Building an antibody against a DUF5666 protein, one pair of mutations at a time

The target is a DUF5666 domain-containing protein from Pseudomonadota, and the sequence used here may be only one domain of it. The binder is an antibody Fv, a heavy and a light variable domain. Every structure here is a computer model and every outcome a prediction drawn from such models; nothing was measured in a laboratory.

Target sequence: MSNRLTMGVALAMVVGLALHTSAGFGQNVIEGTVAGTKLTRCTFKPGGCEGTLILETQGEGKIARITINVPLGTPIKKGDEDVYLPTLNGKAVSIVHITERGEKIAKSIEVRTVKP

Starting binder: VH: EVQLQESGPSLVKPSQTLSLTCSVTGDSSDDVLWSWIRKFPGNKLEYMGYITDDGNPEYHPSLKSRISITRDTSKNQYYLQLNSVTTEDTATYYCASKIPPVWGAGTTVTVSS VL: DIVLTQSPATLSVTPGDSVSLSCRASQSVDRLVHWYQQKSHESPRLLIKYASKLMSGIPSRFSGSGSGTDFTLSINSVETEDFGMYFCQQAYGDSVTFGGGTKLEIK

Here is the predicted structure of the unmutated complex.
């Protein structure tokens, strides 16, 4: 997994113009390891747990921690399997998100397979 | 792997509060949702509610007025309190973790005069 | 509440028989049904989640199918260790509910 935000990530920045746009427009993809989750409520449907997660990314030789809001109903997948927010702790993930009023909001989450 | 063990009284009188403890041992690093489920005589199952790692409980609507689920992370335990019990609360009580739940061993509670 | 009706209430079979257990929901629950096995003096064990996804460690003779209101747990060539109670659970509604169970017993 490479989360470096060097000159080589210019393509991701072009896609991710959302940081300077209004809510509901532009999506960014970010990858990292989930360092923690915090739940506010759960139902028993897929995507039925809402809360936040803390994503740990590596850029410029430093570890950054980013809080991402996960609304109720957000699709969370491991392959073809729907999984719940709390199962993400310690997992490598790819997150599609938007920025709304300075907060990152997940639109979908994919658990990545990590092999030695 | 997580191990779950229920403990508490086996006999409670009507109108009293039923208090149960779930002791958690083993690897619980992937378990963030802690549930209580009961099985009545006649094999009817009822999902009572849960508490999350950050202390946020959610309860079955039919029980909201008399149930409390709490936890003590320093003891690796979580608890059920059910107020104002009647004979209809006689059941085997299970603690459970995960979604869908993985069940503990169960403890039978009889509510009787 | 969403009612789950399991049938038959009791199923008497000889080891080696293949069987199907029914779970019917009072309204659509999409594919959000889970199946549990409970043997005597044991806690329930999750067999199948989301109608058809077999849990790790569960023998392949178990399978699940269905969507909407009609769900089936199938056991191909029942073994002596399979006797016990089987429950379905729906995860669609705001409140979790369970079926009344099917007892699988030796003929």
């Amino acid at each position: 997994m490479s989360n470096r935000l060097t000159m080589g990530v210019a393509l991701a920045m072009v896609v991710g113009l959302a940081l300077h746009t209004s809510a509901g427009f532009g999506q960014n993809v970010i990858e990292g390891t989930v360092a923690g989750t915090k739940l506010t409520r759960c139902t028993f449907k897929p995507g039925g747990c809402e809360g936040t997660l803390i994503l740990e990314t590596q850029g410029e030789g430093k570890i950054a921690r980013i809080t991402i809001n996960v609304p109720l109903g957000t699709p969370i997948k491991k392959g073809d399997e729907d999984v719940y927010l709390p199962t993400l702790n310690g997992k490598a993930v790819s997150i599609v998100h938007i920025t709304e009023r300075g907060e990152k909001i997940a639109k979908s989450i994919e658990v990545r397979t990590v092999k030695p | 792997e997580v191990q779950l063990q229920e403990s508490g009284p086996s006999l409670v009188k009507p109108s009293q509060t039923l208090s149960l403890t779930c002791s958690v041992t083993g690897d619980s690093s992937d378990d963030v949702l802690w549930s209580w489920i009961r099985k009545f005589p006649g094999n009817k199952l009822e999902y009572m509610g849960y508490i999350t790692d950050d202390g946020n409980p959610e309860y079955h609507p039919s029980l909201k007025s008399r149930i409390s689920i709490t936890r003590d992370t320093s003891k690796n335990q979580y608890y059920l309190q059910l107020n104002s019990v009647t004979t209809e609360d006689t059941a085997t009580y299970y603690c459970a973790s995960k979604i869908p739940p993985v069940w503990g061993a169960g403890t039978t509670v009889t509510v009787s005069s | 509440d969403i009612v789950l009706t399991q049938s038959p209430a009791t199923l008497s079979v000889t080891p080696g028989d293949s069987v199907s257990l029914s779970c019917r929901a009072s309204q659509s629950v999409d594919r959000l049904v889970h199946w549990y096995q409970q043997k005597s003096h044991e806690s329930p064990r999750l067999l199948i989640k989301y109608a058809s996804k077999l849990m790790s460690g569960i023998p392949s003779r178990f399978s699940g199918s269905g969507s909407g209101t009609d769900f089936t747990l199938s056991i191909n060539s029942v073994e002596t260790e399979d006797f016990g109670m089987y429950f379905c659970q729906q995860a669609y509604g705001d409140s979790v509910t369970f079926g009344g169970g099917t007892k699988l017993e030796i003929k």

Residues are numbered sequentially along each chain, not by an antibody numbering scheme.

In the starting model, the antibody sits over a target loop running from Thr43 to Gly47, with the neighboring strands on either side. Target Phe44 is the hub: heavy Tyr47, Tyr50 and Ile99 pack against it, as do light Ala91 and Val96. Heavy Leu33 covers target Cys42, heavy Thr52 touches target Leu39, and heavy Val32 rests on target Pro86. Light Leu32 and Tyr50 cover target Pro46. Around this greasy center lie polar contacts: heavy Asp30 forms a salt bridge with target Lys91, the side chain of light Lys53 hydrogen-bonds to the backbone of target Asp80, and the backbones of light Ala91 and Tyr92 hydrogen-bond to target Lys45.

The first candidate combined two light-chain mutations, lysine 53 to threonine and alanine 91 to serine. Predicted binding was essentially unchanged, so neither was kept. Lys53 had bonded to the backbone of target Asp80, while Ala91 had packed on target Phe44 and paired with Lys45. The new side chains could not be placed reliably, so the contacts do not explain the tie.

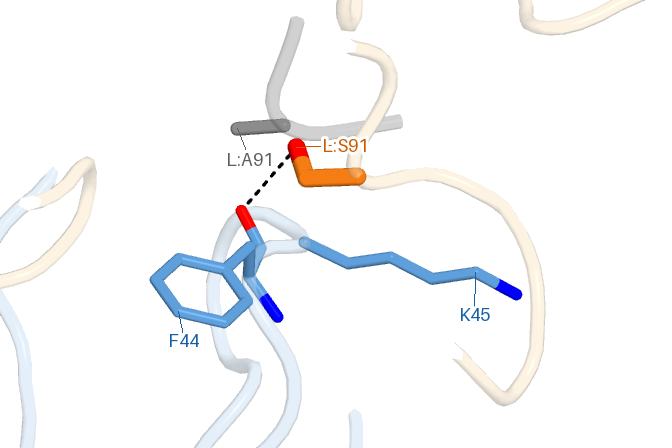
Light alanine 91 to serine, with the old side chain in gray, the new one in orange and target Phe44 and Lys45 in blue. Dashes in these pictures mark polar contacts in a single prediction; the text counts only contacts that most of the models share.

Next came heavy lysine 98 to glutamate with light valine 96 to isoleucine. This candidate was predicted to bind worse than the best design so far, still the starting one. Lys98 had no lasting target contact to lose, whereas Val96 had packed on target Phe44. Neither replacement had a trustworthy modeled position, so the cause stays open, though the heavy mutation does reverse a charge close to the target.

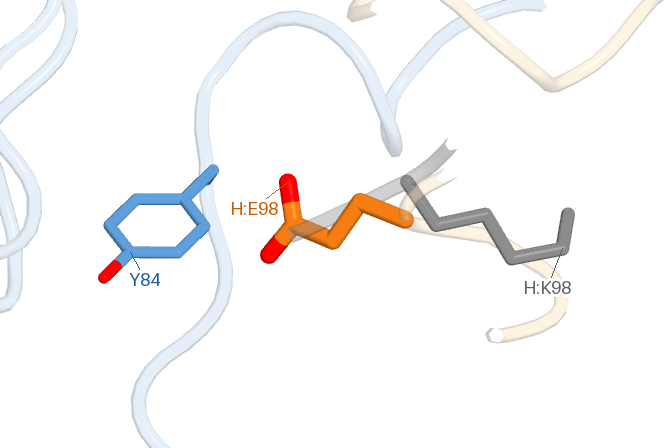
Heavy lysine 98 to glutamate, laid onto the earlier design's pose, with target Tyr84.

Heavy leucine 33 to serine was then paired with light lysine 53 to asparagine. Predicted binding was reduced, and the pair was dropped. Leu33 had covered target Cys42, and Lys53 had reached the backbone of target Asp80. The variant's contacts were too uncertain to read, but serine is small and polar, so a loss of greasy packing at position 33 is a plausible contributor.

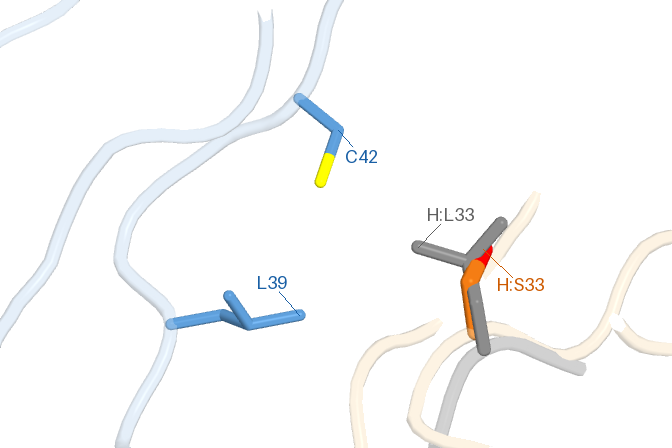
Heavy leucine 33 to serine, laid onto the earlier design's pose, with target Leu39 and Cys42.

Another candidate joined heavy tyrosine 50 to glutamate with light alanine 91 to valine. It came out level with the best design so far and was not adopted. Tyr50 had packed on target Cys42 and Phe44 and hydrogen-bonded to the backbone of Cys42; Glu50 kept only a faint touch on Cys42. Val91 still packed on Phe44. The whole pose moved, losing the Asp30 salt bridge but bringing heavy Lys98 onto Phe44 and the light Tyr50 side chain to that residue's backbone. These gains may have offset the losses.

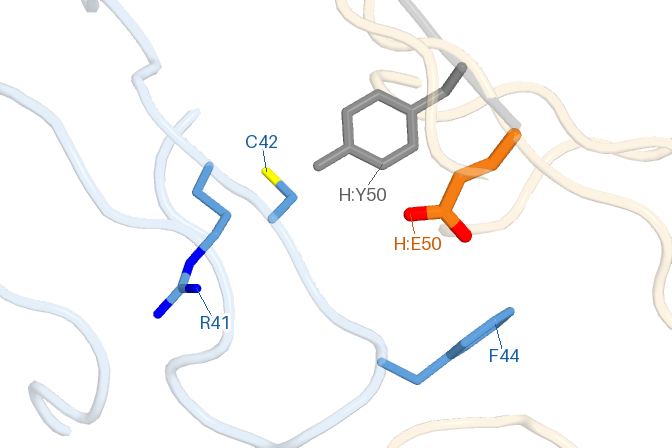
Heavy tyrosine 50 to glutamate, with target Arg41, Cys42 and Phe44.

Heavy asparagine 56 to serine and light tyrosine 50 to histidine were tried together. Again there was no real change in predicted binding, and the starting residues stayed. Asn56 had only grazed target Leu39, so there was little to lose there. Light Tyr50 had packed on target Pro46, and what His50 does instead could not be modeled clearly.

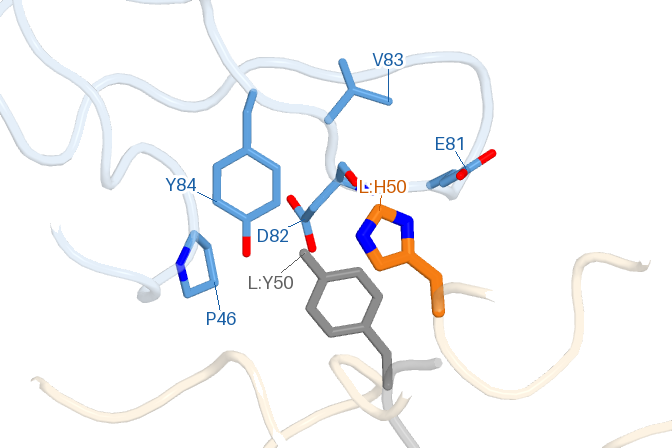
Light tyrosine 50 to histidine, with target Pro46, Glu81, Asp82, Val83 and Tyr84.

The following candidate changed the heavy chain twice: asparagine 56 to leucine and isoleucine 99 to threonine. Its predicted binding was improved, and both mutations were carried forward. Leu56 now packed firmly on target Leu39, as one would expect when a greasy side chain replaces a polar one beside a greasy neighbor. Thr99 kept the contacts of Ile99 with target Phe44 and Tyr84. Heavy Val32 also reached Tyr84, while the light Tyr92 backbone bond to Lys45 disappeared. The two mutations were never separated, so the credit is shared.

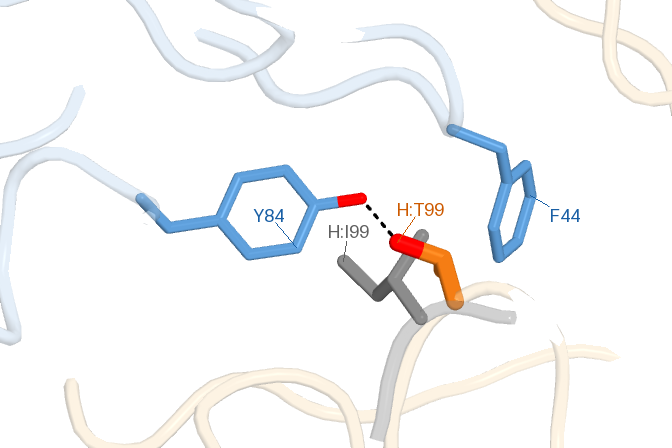
Heavy isoleucine 99 to threonine, with the old binder laid onto the new pose and target Phe44 and Tyr84 shown.

From this new best design, heavy threonine 99 was changed to methionine and light aspartate 94 to glutamine. The prediction barely moved, and neither mutation was retained. Met99 held on to target Phe44 but let go of Tyr84, and heavy Leu56 picked up target Arg41. Residue 94 made only marginal contact before and after, with Thr43 and then Phe44. One loss and one gain fit a tie.

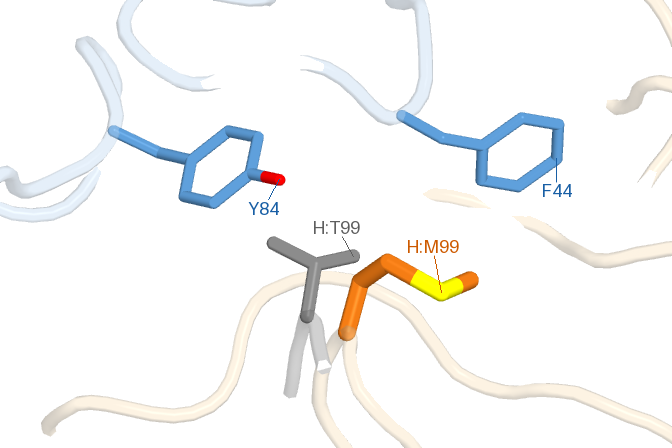
Heavy threonine 99 to methionine, with target Phe44 and Tyr84.

Two light-chain mutations followed, leucine 32 to tyrosine and glycine 93 to serine. This candidate was predicted to bind about as well as the best design so far, which remained in place. Tyr32 still packed on target Pro46 but no longer on Lys45. Gly93 had brushed Thr43, Phe44 and Lys45, and Ser93 held none of them steadily. These were small losses, perhaps too small to matter.

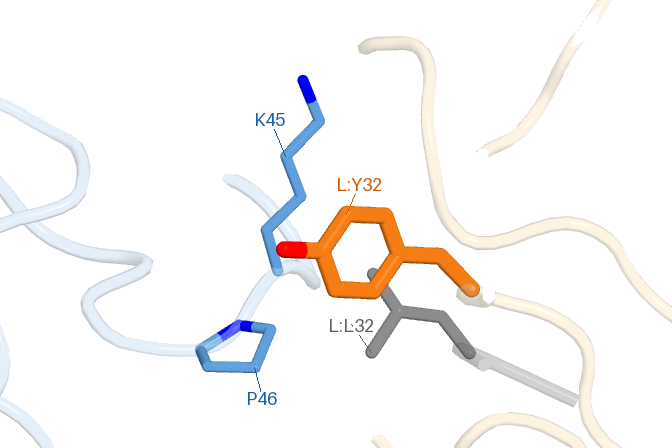
Light leucine 32 to tyrosine, with target Lys45 and Pro46.

Heavy leucine 56 to valine was combined with light tyrosine 50 to arginine. Predicted binding was reduced, so both were discarded. Leu56 had packed on target Leu39 and light Tyr50 on Pro46. The new contacts could not be resolved, but valine is smaller than leucine, and arginine swaps an aromatic ring for a charge; either could weaken the packing.

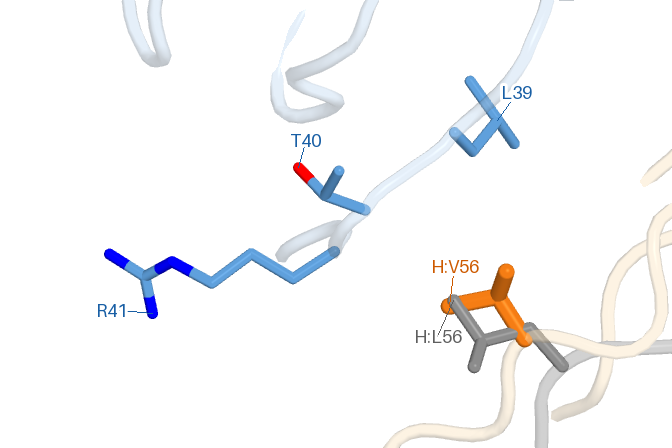
Heavy leucine 56 to valine, with target Leu39, Thr40 and Arg41.

Heavy threonine 99 to serine was tested alongside light glycine 93 to serine. The outcome was another tie, and the design did not change. Ser99 still packed on target Phe44 but lost Tyr84, much as Met99 had, and Ser93 again had no stable partner. Position 99 seems to tolerate this modest trimming.

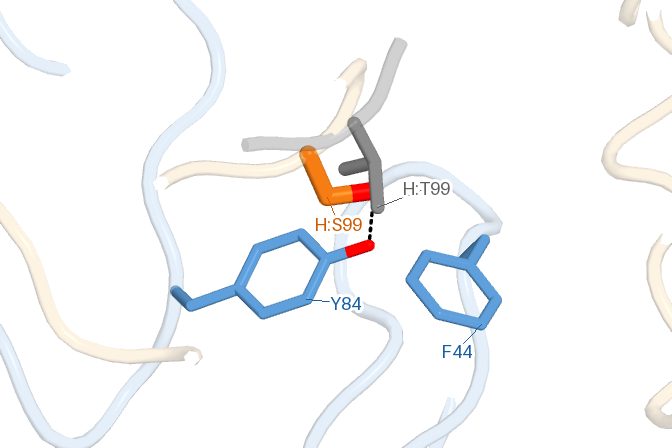
Heavy threonine 99 to serine, with target Phe44 and Tyr84.

Then came two phenylalanines, heavy leucine 33 to phenylalanine and light leucine 32 to phenylalanine. This candidate was predicted to bind far better, and both mutations were carried forward. Leu33 had packed on target Cys42, Phe44 and Tyr84; Phe33 instead covered Pro46, Gly47, Cys49, Tyr84 and Pro86. Light residue 32 moved from Lys45 and Pro46 to Asp82. The pose shifted too: heavy Tyr47 gained Pro46, and heavy Tyr50 moved its side-chain hydrogen bond from the backbone of Cys42 to that of Thr43. A large aromatic ring suits a surface rich in prolines, which probably helped at position 33, but the two mutations were not tested apart.

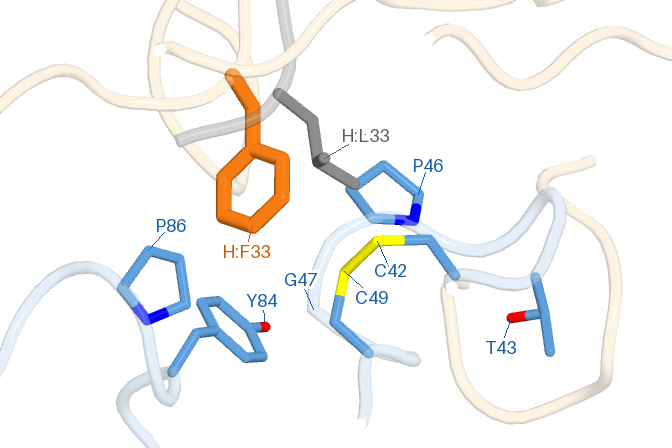
Heavy leucine 33 to phenylalanine, with target Cys42, Thr43, Pro46, Gly47, Cys49, Tyr84 and Pro86.

On that background, heavy threonine 99 became asparagine and light phenylalanine 32 became isoleucine. Predicted binding fell sharply, and neither was kept. Asn99 actually gained hydrogen bonds, to the backbone of target Phe44 and to Tyr84, but gave up Pro46. Ile32 left Asp82 for Lys45. Meanwhile heavy Phe33 slid off Pro46, Gly47 and Pro86 toward Cys42 and Phe44. The new polar bonds apparently did not make up for that lost packing.

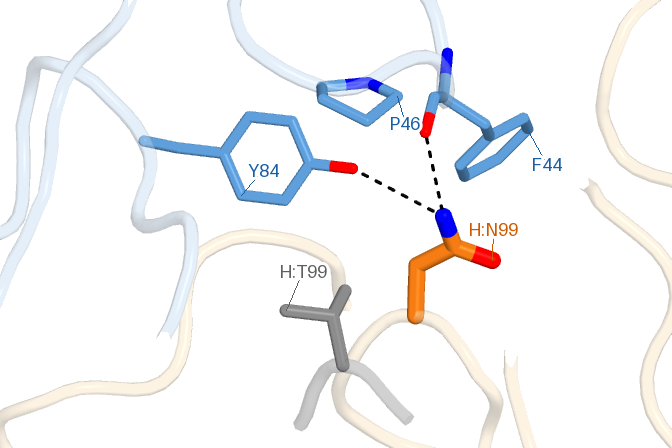
Heavy threonine 99 to asparagine, with target Phe44, Pro46 and Tyr84.

Two acidic heavy-chain residues were replaced next, aspartate 31 with valine and glutamate 58 with leucine. The candidate was predicted to bind worse and was set aside. Residue 31 had no steady contact either way. Glu58 had packed on target Cys42, Thr43 and Phe44, whereas Leu58 only skimmed Cys42. Phe33 again left Pro46, Gly47 and Pro86, which may account for part of the drop.

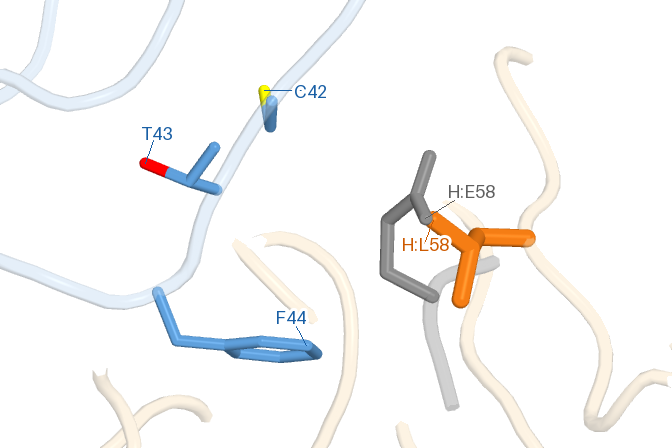
Heavy glutamate 58 to leucine, with target Cys42, Thr43 and Phe44.

Heavy proline 101 to aspartate was joined with light aspartate 94 to glutamate. This too reduced predicted binding, and the best design so far stood. Pro101 had not been in steady contact, and nor was Asp101. Asp94 had paired backbone to backbone with target Lys45, a link that Glu94 lost. Phe33 also gave up Pro46, Gly47 and Cys49. The lost pairing and packing both fit the decline.

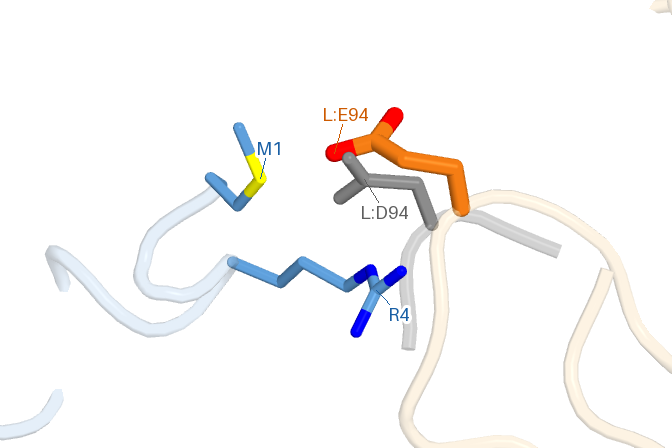
Light aspartate 94 to glutamate, with the old binder laid onto the new pose and target Met1 and Arg4 shown.

Heavy aspartate 31 to valine returned, this time with light glycine 93 to aspartate. Predicted binding was far worse, and neither was adopted. Val31 again made no steady contact, and Asp93 only grazed target Thr43, Phe44 and Lys45. The clearest difference was Phe33, which once more lost Pro46, Gly47 and Cys49. Why the drop was so large is not evident from the contacts.

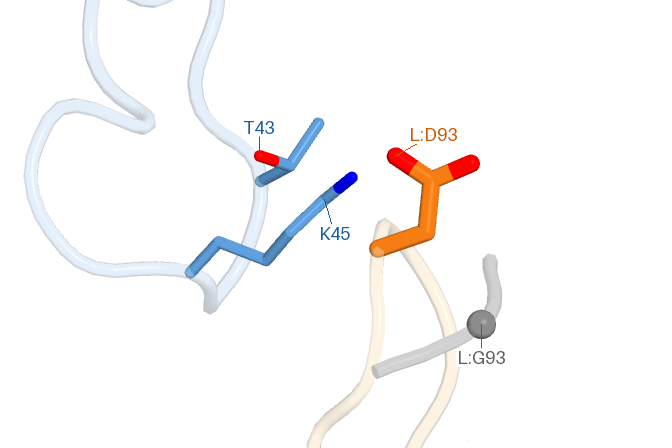
Light glycine 93 to aspartate, with the old binder laid onto the new pose and target Thr43 and Lys45 shown.

The last candidate paired heavy lysine 98 to glycine with light aspartate 94 to glutamate. It was predicted to bind far worse, so both were rejected. Residue 98 had no steady contact before or after. Glu94 traded its backbone pairing with target Lys45 for a salt bridge with Arg41 and packing on Thr43, and heavy Asp30 regained its salt bridge with Lys91. Even so, Phe33 lost Pro46, Gly47 and Pro86, and the added charge pairs seemingly did not compensate.

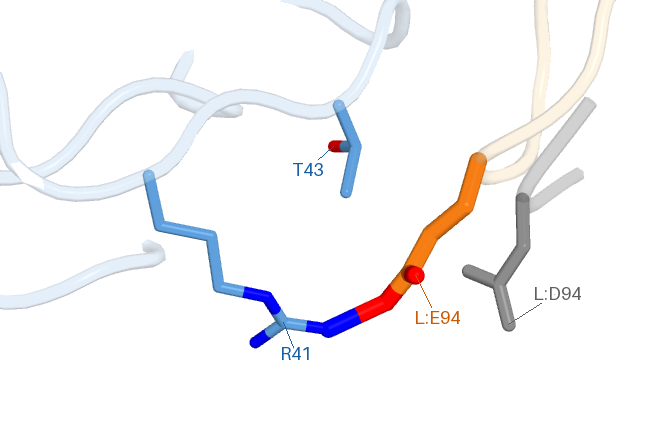
Light aspartate 94 to glutamate, with the old binder laid onto the new pose and target Arg41 and Thr43 shown.

The best design overall is therefore the one with heavy Phe33, Leu56 and Thr99 and light Phe32. It is predicted to bind far better than the starting antibody, through a modeled interface that deserves moderate confidence.

Final binder: VH: EVQLQESGPSLVKPSQTLSLTCSVTGDSSDDVFWSWIRKFPGNKLEYMGYITDDGLPEYHPSLKSRISITRDTSKNQYYLQLNSVTTEDTATYYCASKTPPVWGAGTTVTVSS VL: DIVLTQSPATLSVTPGDSVSLSCRASQSVDRFVHWYQQKSHESPRLLIKYASKLMSGIPSRFSGSGSGTDFTLSINSVETEDFGMYFCQQAYGDSVTFGGGTKLEIK

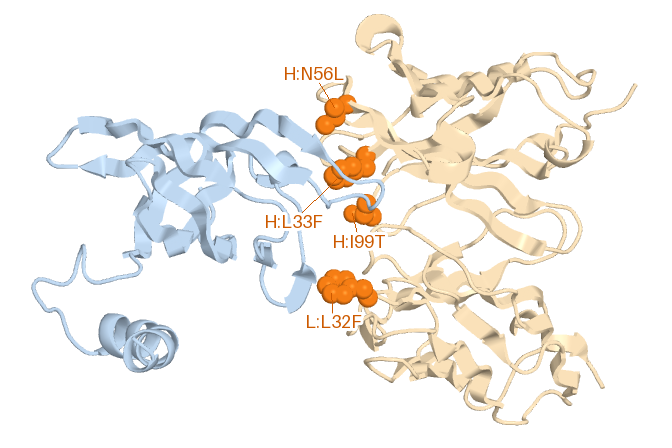
The whole final complex, with the target in pale blue, the binder in pale orange and the side chains that differ from the start as orange spheres.

What does this target want from a binder? The predictions favor a broad, greasy and aromatic surface over the loop around Phe44 and Pro46. Heavy position 33 looks central: phenylalanine came with the largest gain, serine with a loss, and every later setback saw Phe33 slip off Pro46 and Gly47. Heavy position 56 favors leucine against target Leu39; serine brought no gain on the starting design, and valine appeared in a weaker pair. Heavy position 99 accepts threonine, serine or methionine, while asparagine appeared only in a much weaker pair. At light position 32, phenylalanine is the choice to keep, though its own share is unproven, since tyrosine changed little and isoleucine was tested only beside Asn99.

Around that center, the final model places light Lys49 and Lys53 against the acidic target residues Asp80 and Glu81, a sensible match of charges, although losing Lys53 was not always costly in the predictions. The light backbone at 91, 92 and 94 holds target Lys45. Aspartate is the safer choice at 94, because glutamate appeared in two weaker candidates. Heavy Glu58 is also worth keeping. The predictions advise against trading the packing of Phe33 for extra polar contacts, and against mutating residues such as heavy Asp31 or Lys98 freely just because they touch nothing: their changes appeared only in weaker pairs, though never alone.